# Designing a nanobody against a bacterial nucleotidyltransferase domain

The target is a bacterial protein containing a polymerase beta nucleotidyltransferase domain. The site centers on a helix near its N-terminus, together with neighboring loops and helices. The binder is a 117-residue nanobody.

Target sequence: MNNQVRDRRREKFLNILQVNGVGLAYFLGSQKELGPARLRGETVEGKPDSDLDLGVVLLEHPLDYWEGQKLRQRLEEALAPLFAPLRLHLLLLEEENAHVQYAAIRGLQAYAVNEDFARRYRRRVLTLYGDWHSWWP

Starting nanobody: QVQLQESGGGLVQPGGSLRLSCAASGFTIRNAVMRWYRQAPGEEREFVAFIVPRNDYTNYADSVKGRFTISRDNGKNTLYLQMNSLKPEDTAVYFCVAFFENLGESWGQGTQVTVSS

Co-folded model of the target and the binder:
Amino acid sequence: MNNQVRDRRREKFLNILQVNGVGLAYFLGSQKELGPARLRGETVEGKPDSDLDLGVVLLEHPLDYWEGQKLRQRLEEALAPLFAPLRLHLLLLEEENAHVQYAAIRGLQAYAVNEDFARRYRRRVLTLYGDWHSWWP
Amino acid sequence: QVQLQESGGGLVQPGGSLRLSCAASGFTIRNAVMRWYRQAPGEEREFVAFIVPRNDYTNYADSVKGRFTISRDNGKNTLYLQMNSLKPEDTAVYFCVAFFENLGESWGQGTQVTVSS
Repeated sequence: MNNQVRDRRREKFLNILQVNGVGLAYFLGSQKELGPARLRGETVEGKPDSDLDLGVVLLEHPLDYWEGQKLRQRLEEALAPLFAPLRLHLLLLEEENAHVQYAAIRGLQAYAVNEDFARRYRRRVLTLYGDWHSWWP
Repeated sequence: QVQLQESGGGLVQPGGSLRLSCAASGFTIRNAVMRWYRQAPGEEREFVAFIVPRNDYTNYADSVKGRFTISRDNGKNTLYLQMNSLKPEDTAVYFCVAFFENLGESWGQGTQVTVSS
């Protein structure tokens, strides 16, 4: 009983992602190390005006932009209590530019539905980033 | 009422096979994350496998990869765990678990699997 209570924060995180069709998740940005710490149940102090960024890749990305935005909001609201007092900012990575997606795969992988999915996404981002980087000084 | 009922456990020799079933009622298993957990005496519950809703992606604990296969039959509203090449360390009570969009969860009562000569 007590051990399951201590472990439920991370389990709840994984359940929310899986139920909502998330295939891959990364913590990124300046506070990325605080994400795993909160999932372990550690007390953390973040900067008051900074977000904890969590980037996700969906198993099937919605074709309709508004359905994507509804899902992003629903995910953010469902996940946010797990990371309080940090302010969670959820990103649908496939809607972000190559720089953001590259930062995510270089961040902290929090979840993968399986390693093949994660490898395919990483390969896709590295190709995308190579093209983007040649234009961006 | 949400209910999960496991069956198919039993005594089997090392190297043998069993198929566990989990009959679900009160919800549609296609719309839930379905998982198998196991627990040996004196140990914590251990993740075995999951299958996600919609896309049927699966994942397994390293200790069972290549030997166990999770699947579901949406027509029968039943989850399965096919266990091949069974080893003594697979001896445990196996639990079927459902996780729902509203973040609720439901556990079966468990079925005993014993692998022994």

Every structure and binding outcome here comes from computation, not experiment. Residues are numbered sequentially along each chain, not by an antibody scheme.

At the start, the binder's CDR1 meets the target's N15, Q18 and V19, CDR2 reaches across to L59, V113 and F117, and CDR3 lies along the N-terminal helix. All mutations are in the binder, and each mutant is made from and compared with the working design, the best so far.

## Mutant 1

F50H, F100G and L103I change a residue resting on the target's Q18 and V113, one grazing V19 and one lying against I16. Does predicted affinity rise or fall?

It falls sharply, and no reliable binding pose emerges. Histidine is more polar, glycine more flexible and isoleucine differently branched, but their effects cannot be separated.

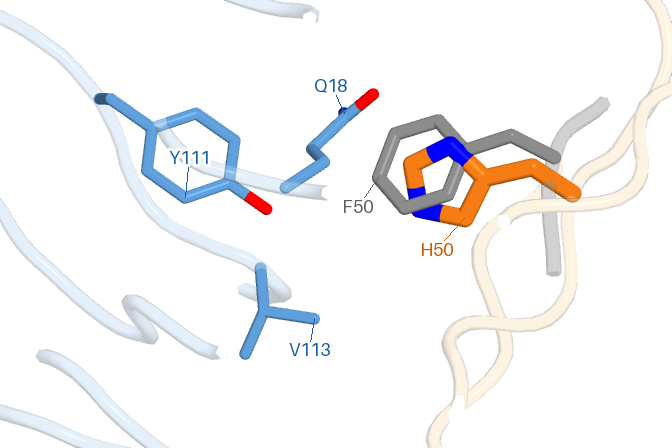
F50H near the target's Q18, Y111 and V113, with the old side chain gray, the new one orange and target residues blue. Dashes in these pictures mark polar contacts in a single prediction; only those that persist from model to model count as bonds in the text.

## Mutant 2

P53S replaces a CDR2 proline that only brushes the target's Q18 and V19. Does this loosen the modelled hold?

Yes, greatly, and the complex cannot be modelled with confidence. Such light contacts do not explain the loss. Proline's rigid ring may help shape the loop.

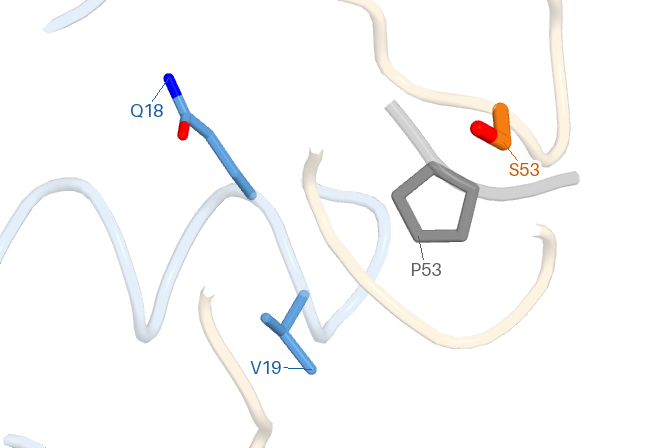
P53S near the target's Q18 and V19.

## Mutant 3

F99I changes a CDR3 residue that rests on the target's N15. True or false: the mutant is predicted to bind less well.

False; it is predicted to bind far better and becomes the working design. I99 still rests on N15, while the binder's V52 gains contact with the target's V113, and T58 and N59 with N114. The binder's Y37 loses its hydrogen bond to the target's E11, V52 leaves Q18, and E101 eases off V19. A smaller side chain probably lets the nanobody settle differently, seating CDR2 better.

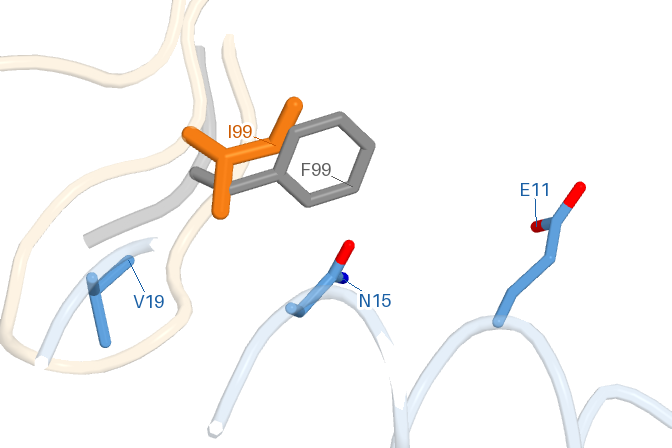
F99I near the target's E11, N15 and V19.

## Mutant 4

V33I, Y57I and T58I come together. V33 touches the target's Q18 and V19, Y57 covers L59, V113 and F117, and the backbone of T58 hydrogen-bonds to N114. Is affinity expected to grow or shrink?

It is expected to shrink drastically, with no convincing pose. Isoleucine may be too small to cover tyrosine's hydrophobic patch, though the other mutations could contribute.

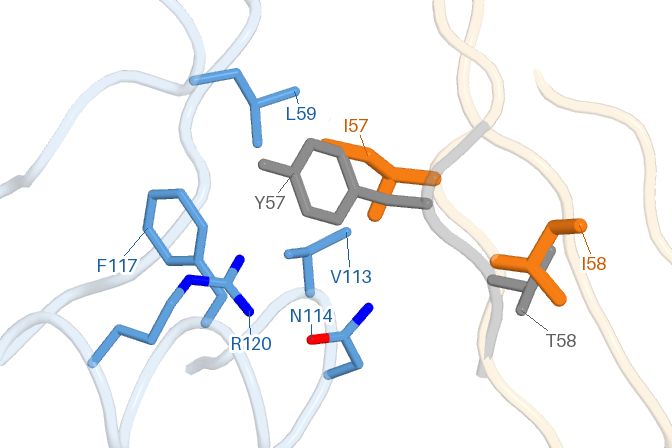
Y57I and T58I near the target's L59, V113, N114 and F117.

## Mutant 5

R35S, F50I and N59S replace an arginine hydrogen-bonded to the target's N15 and Q18, a ring on V113, and an asparagine that bonds to V113's backbone and touches N114. Is the predicted grip reduced?

Yes, severely, and the pose is uncertain. The serines are probably too short to preserve those hydrogen bonds, but no single mutation can be blamed.

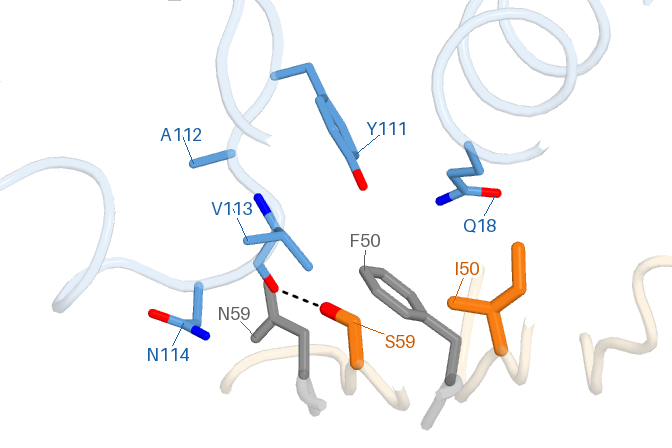
N59S and F50I near the target's Q18, V113 and N114.

## Mutant 6

N55E, Y57N and N59L alter the binder's hydrogen bond to the target's E60, its ring over L59, V113 and F117, and its link to V113's backbone. True or false: modelled binding suffers.

True, and heavily; no dependable pose remains. Glutamate could repel E60, asparagine offers little hydrophobic surface, and leucine's side chain cannot hydrogen-bond. Any of these might be responsible.

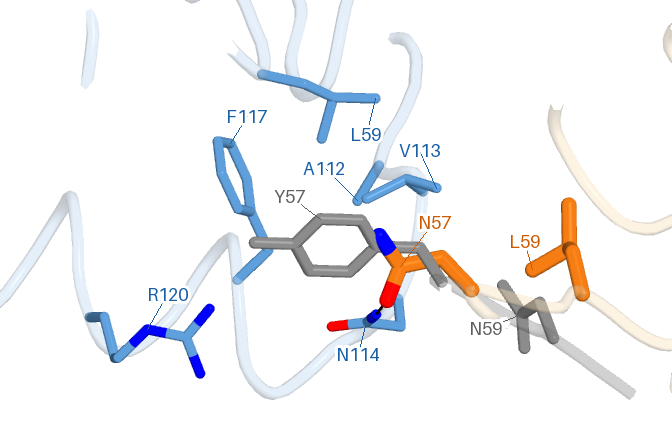
Y57N and N59L near the target's L59, V113, N114 and F117.

## Mutant 7

F50P, N55S and F100I change residues that touch the target's V113, bond to E60 and skim V19, respectively. Which way does computed affinity move?

It drops steeply, leaving no trustworthy pose. Proline may distort the strand at position 50 as well as removing the aromatic ring, although it is not tested alone.

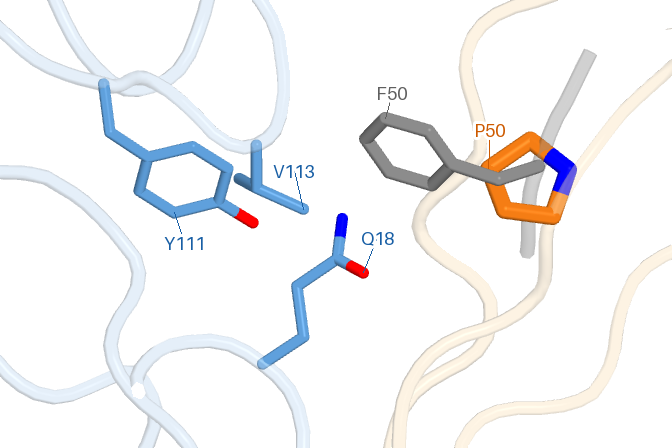
F50P near the target's Q18, Y111 and V113.

## Mutant 8

N55T, F100L and E105Q come together. N55 hydrogen-bonds to the target's E60, F100 skims V19, and E105 forms a salt bridge with R8. Does the predicted hold weaken?

No, it becomes firmer, and all three mutations enter the working design. T55 rests against the target's E60, L100 still only skims V19, and the binder's V52 regains Q18. Q105 trades the salt bridge for a hydrogen bond to the target's E11. Since E105 starts out close to that like charge, a neutral amide plausibly turns repulsion into attraction, though the credit cannot be divided.

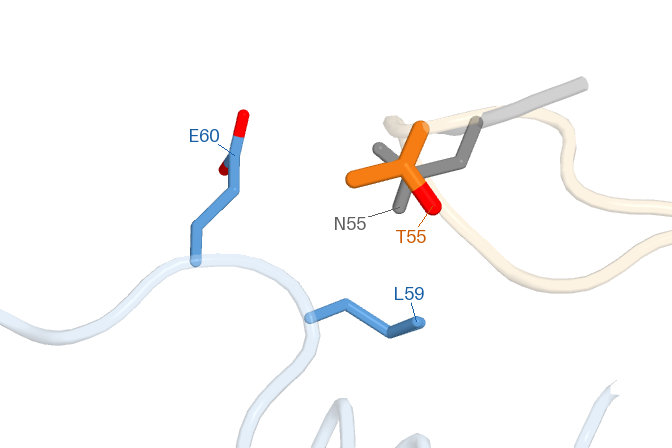
N55T near the target's L59 and E60.

## Mutant 9

F50S, P53L and T55S replace residues that lie on the target's Q18 and V113, brush Q18 and V19, and rest on E60. True or false: predicted binding declines.

True; it declines greatly, and the placement is unreliable. Lost packing at 50 and lost rigidity at 53 are both plausible causes.

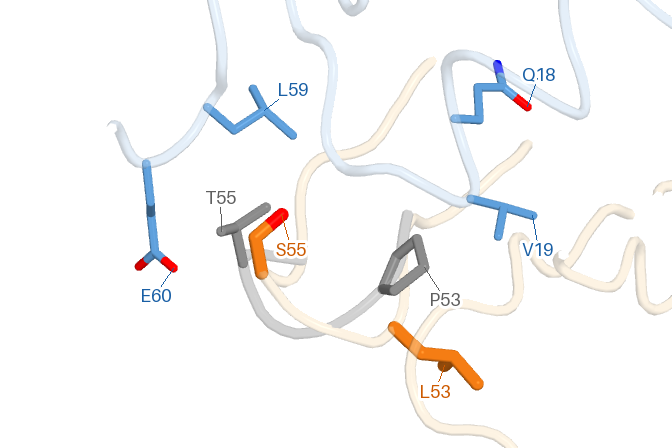
T55S and P53L, overlaid on the working design's pose, near the target's Q18, V19, L59 and E60.

## Mutant 10

P53Q, T55I and Y57S change the proline beside the target's Q18 and V19, the threonine on E60 and the tyrosine over L59, V113 and F117. Is modelled affinity gained or lost?

Much is lost, along with any credible pose. Serine probably leaves the hydrophobic patch uncovered, but replacing P53 is already costly alone in mutant 2.

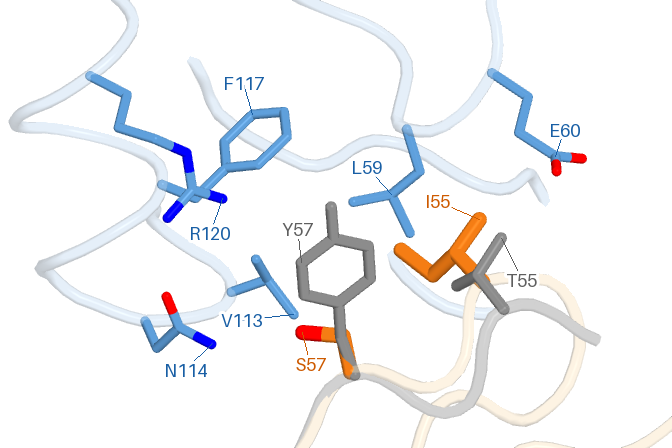
Y57S and T55I, overlaid on the working design's pose, near the target's L59, E60, V113 and F117.

## Mutant 11

F50S, now by itself, replaces the ring against the target's Q18 and V113. Is the expected hold any weaker?

Yes, far weaker, with no well-defined pose. This design appears to rely on a bulky nonpolar side chain against V113, which small, polar serine cannot supply.

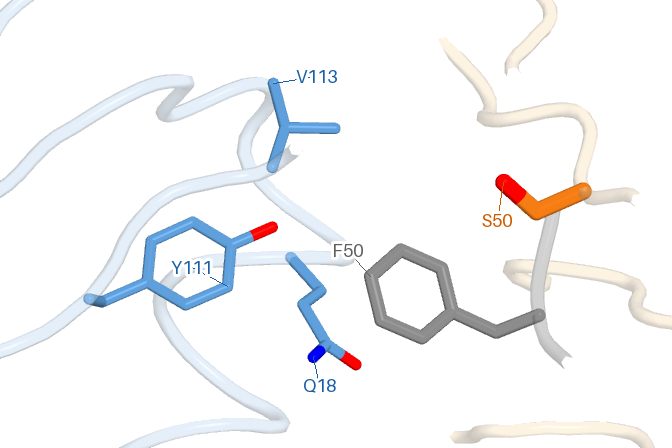
F50S near the target's Q18, Y111 and V113.

## Mutant 12

T58N, L103Y and G104E come together. T58's backbone bonds to the target's N114, L103 lies on N15, I16 and V19, and G104 has no lasting contact. True or false: the mutant is predicted to bind less well.

False; predicted binding improves, and all three are carried into the working design. Y103 keeps leucine's partners, reaches the target's K12 and A78, and hydrogen-bonds to N20 and, through its backbone, to N15. E104 forms a salt bridge with K12. These gains likely outweigh N58 merely grazing the target's V113 and N114, and the binder's V52 leaving V113, though no mutation is isolated.

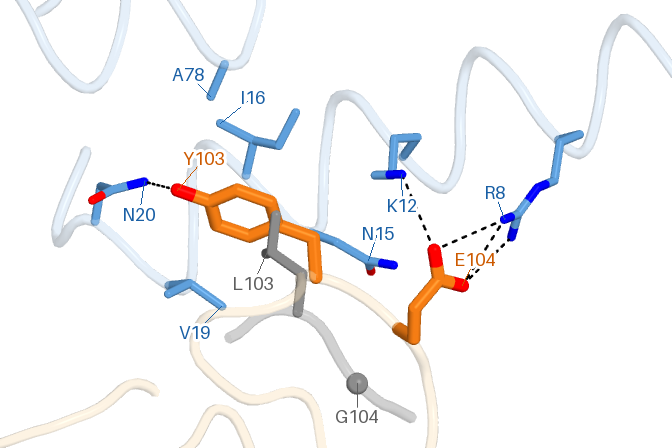
L103Y and G104E near the target's K12, N15, I16, V19, N20 and A78.

## Mutant 13

I99F, L100F and Y103L restore starting residues. I99 now touches the target's N15 and V19, L100 skims V19, and Y103 spans the helix from K12 to N20. What happens to predicted affinity?

It falls a long way. F99 touches only N15, F100 still skims V19, and L103 keeps just N15 and I16. The binder's Q105 loses its bond to the target's E11, although Y57 gains one to R120. Reduced coverage of the helix is the likely cause.

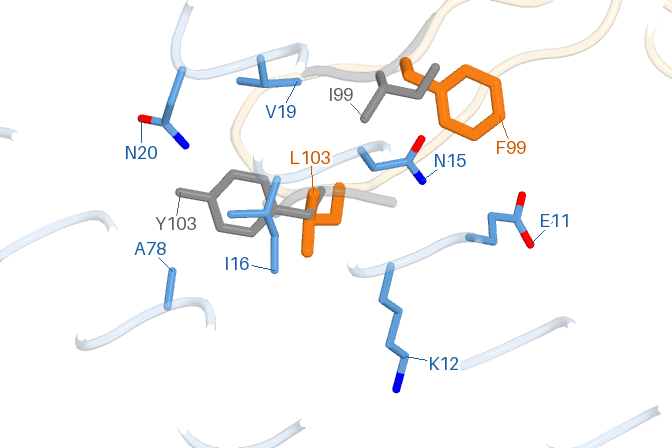
Y103L and I99F near the target's K12, N15, I16, V19 and N20.

## Mutant 14

N59Q, E101Q and Y103N change the binder's link to the target's V113 backbone and N114, a residue grazing V19, and the tyrosine along the helix. Does the computed grip slacken?

Yes, considerably. Q59 bonds to the backbone of the target's A112 and V113, Q101 still grazes V19, and the binder's V52 and Y57 pick up V113 and R120. However, N103 hardly reaches N15, I16 or V19, suggesting that extra CDR2 contacts cannot make up for the missing ring.

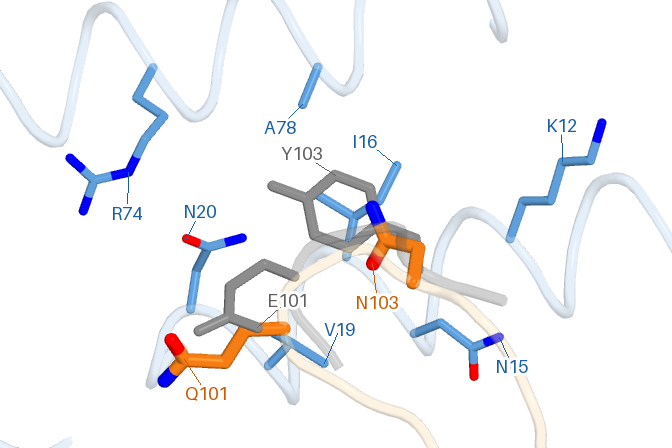
Y103N and E101Q near the target's N15, I16, V19, N20 and R74.

## Mutant 15

F50M, I99V and Y103D replace residues on the target's V113, on N15 and V19, and along the helix. True or false: predicted binding is poorer.

True, plainly so, though the drop is smaller than in mutant 14. D103 touches only the target's K12. M50 packs against Q18 and V113, V99 keeps N15 and V19, and the binder's N58, N59 and E101 add contacts. Methionine and valine seem workable substitutes, leaving the lost tyrosine as the main suspect.

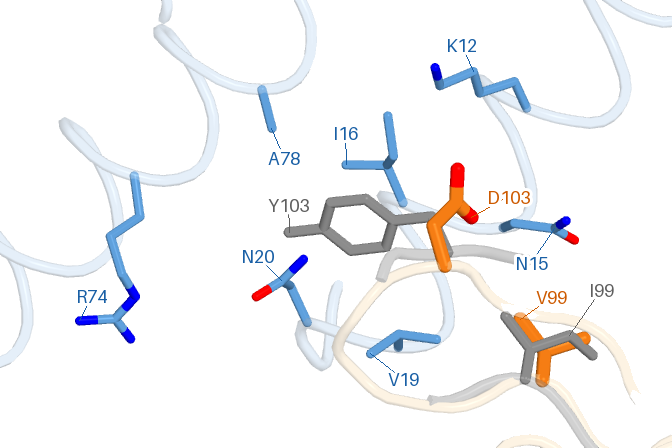
Y103D and I99V near the target's K12, N15, I16 and V19.

## Mutant 16

I99W, Y103G and Q105S alter the isoleucine on the target's N15 and V19, the tyrosine along the helix and the glutamine bonded to E11. Does expected affinity go up or down?

It goes far down. W99 touches only N15, and neither G103 nor S105 keeps a steady contact. CDR3 probably loses much of its purchase, and tryptophan's bulk does not compensate.

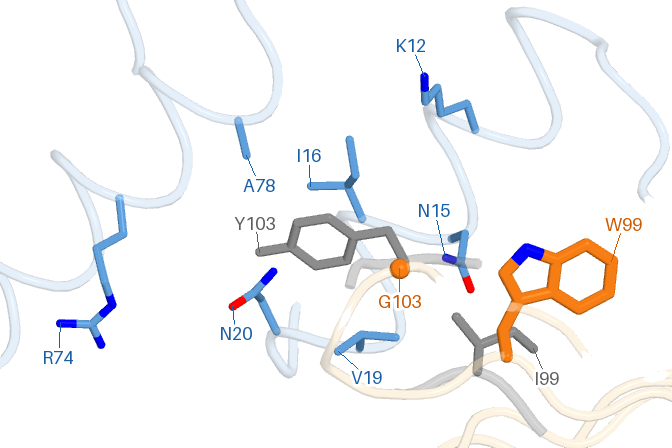
Y103G and I99W near the target's K12, N15, I16, V19 and N20.

## Mutant 17

R35N shortens the CDR1 side chain that hydrogen-bonds to the target's N15 and Q18. Does that reduce the modelled hold?

Yes, greatly. N35 makes no lasting contact, and the binder's Y103 loses the target's K12 and N15. Arginine's reach appears to secure the helix and help position CDR3, so polarity alone seems insufficient.

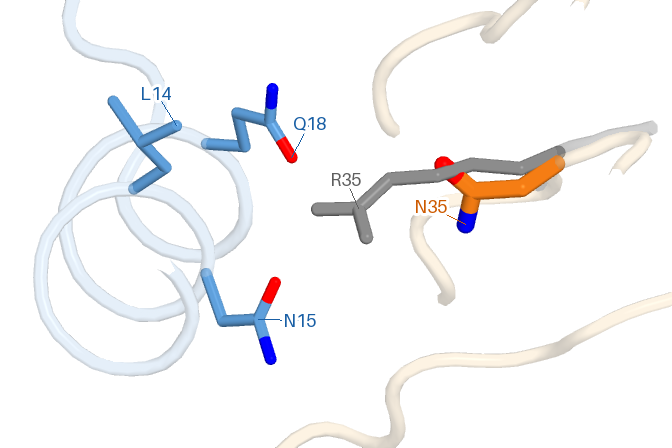
R35N near the target's L14, N15 and Q18.

## Mutant 18

F50S, P53H and R54K replace the ring on the target's V113, the proline brushing Q18 and V19, and an arginine grazing V19. True or false: predicted binding falls below that of the working design.

True, it is clearly weaker. S50 has no steady contact, H53 and K54 only graze the target's V19 and E60, and the binder's N59 lets go of V113 and N114. The loss is milder than in mutant 11, perhaps because the remodelled CDR3 now helps hold the complex together.

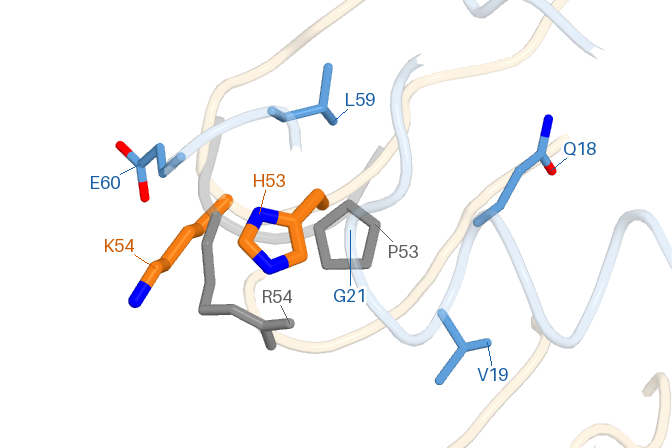
P53H and R54K near the target's Q18, V19 and E60.

## What this target wants from a binder

The best design is mutant 12, carrying N55T, T58N, F99I, F100L, L103Y, G104E and E105Q. It is predicted to bind far better than the start, with a confidently modelled interface.

Final nanobody: QVQLQESGGGLVQPGGSLRLSCAASGFTIRNAVMRWYRQAPGEEREFVAFIVPRTDYNNYADSVKGRFTISRDNGKNTLYLQMNSLKPEDTAVYFCVAILENYEQSWGQGTQVTVSS

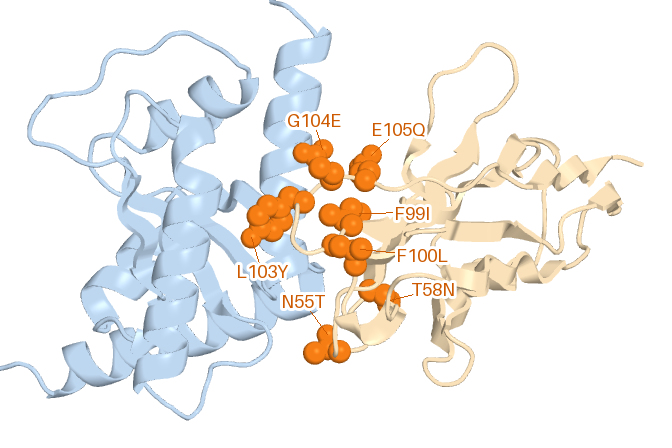
The whole final complex, with the target pale blue, the binder pale orange and side chains that differ from the start as orange spheres.

Along the target's N-terminal helix, the predictions favor a long hydrogen-bond donor at binder position 35 for N15 and Q18, and a compact branched side chain at 99, with V33 also resting on Q18 and V19. They favor tyrosine at 103, whose ring covers the helix while its hydroxyl can reach N20. An acid at 104 facing K12 and a neutral amide at 105 facing E11 also fit, although both arrive with other mutations.

Around the target's V113, the predictions favor a bulky nonpolar residue at binder position 50, an aromatic at 57 over L59, V113 and F117, and an amide at 59 to bond with the backbone. Proline at 53 is worth keeping despite its light contact.

They argue against shortening R35, putting serine at 50 or 53, placing a large ring at 99, or shrinking the tyrosines at 57 and 103, though the evidence on those tyrosines comes only from combined mutations.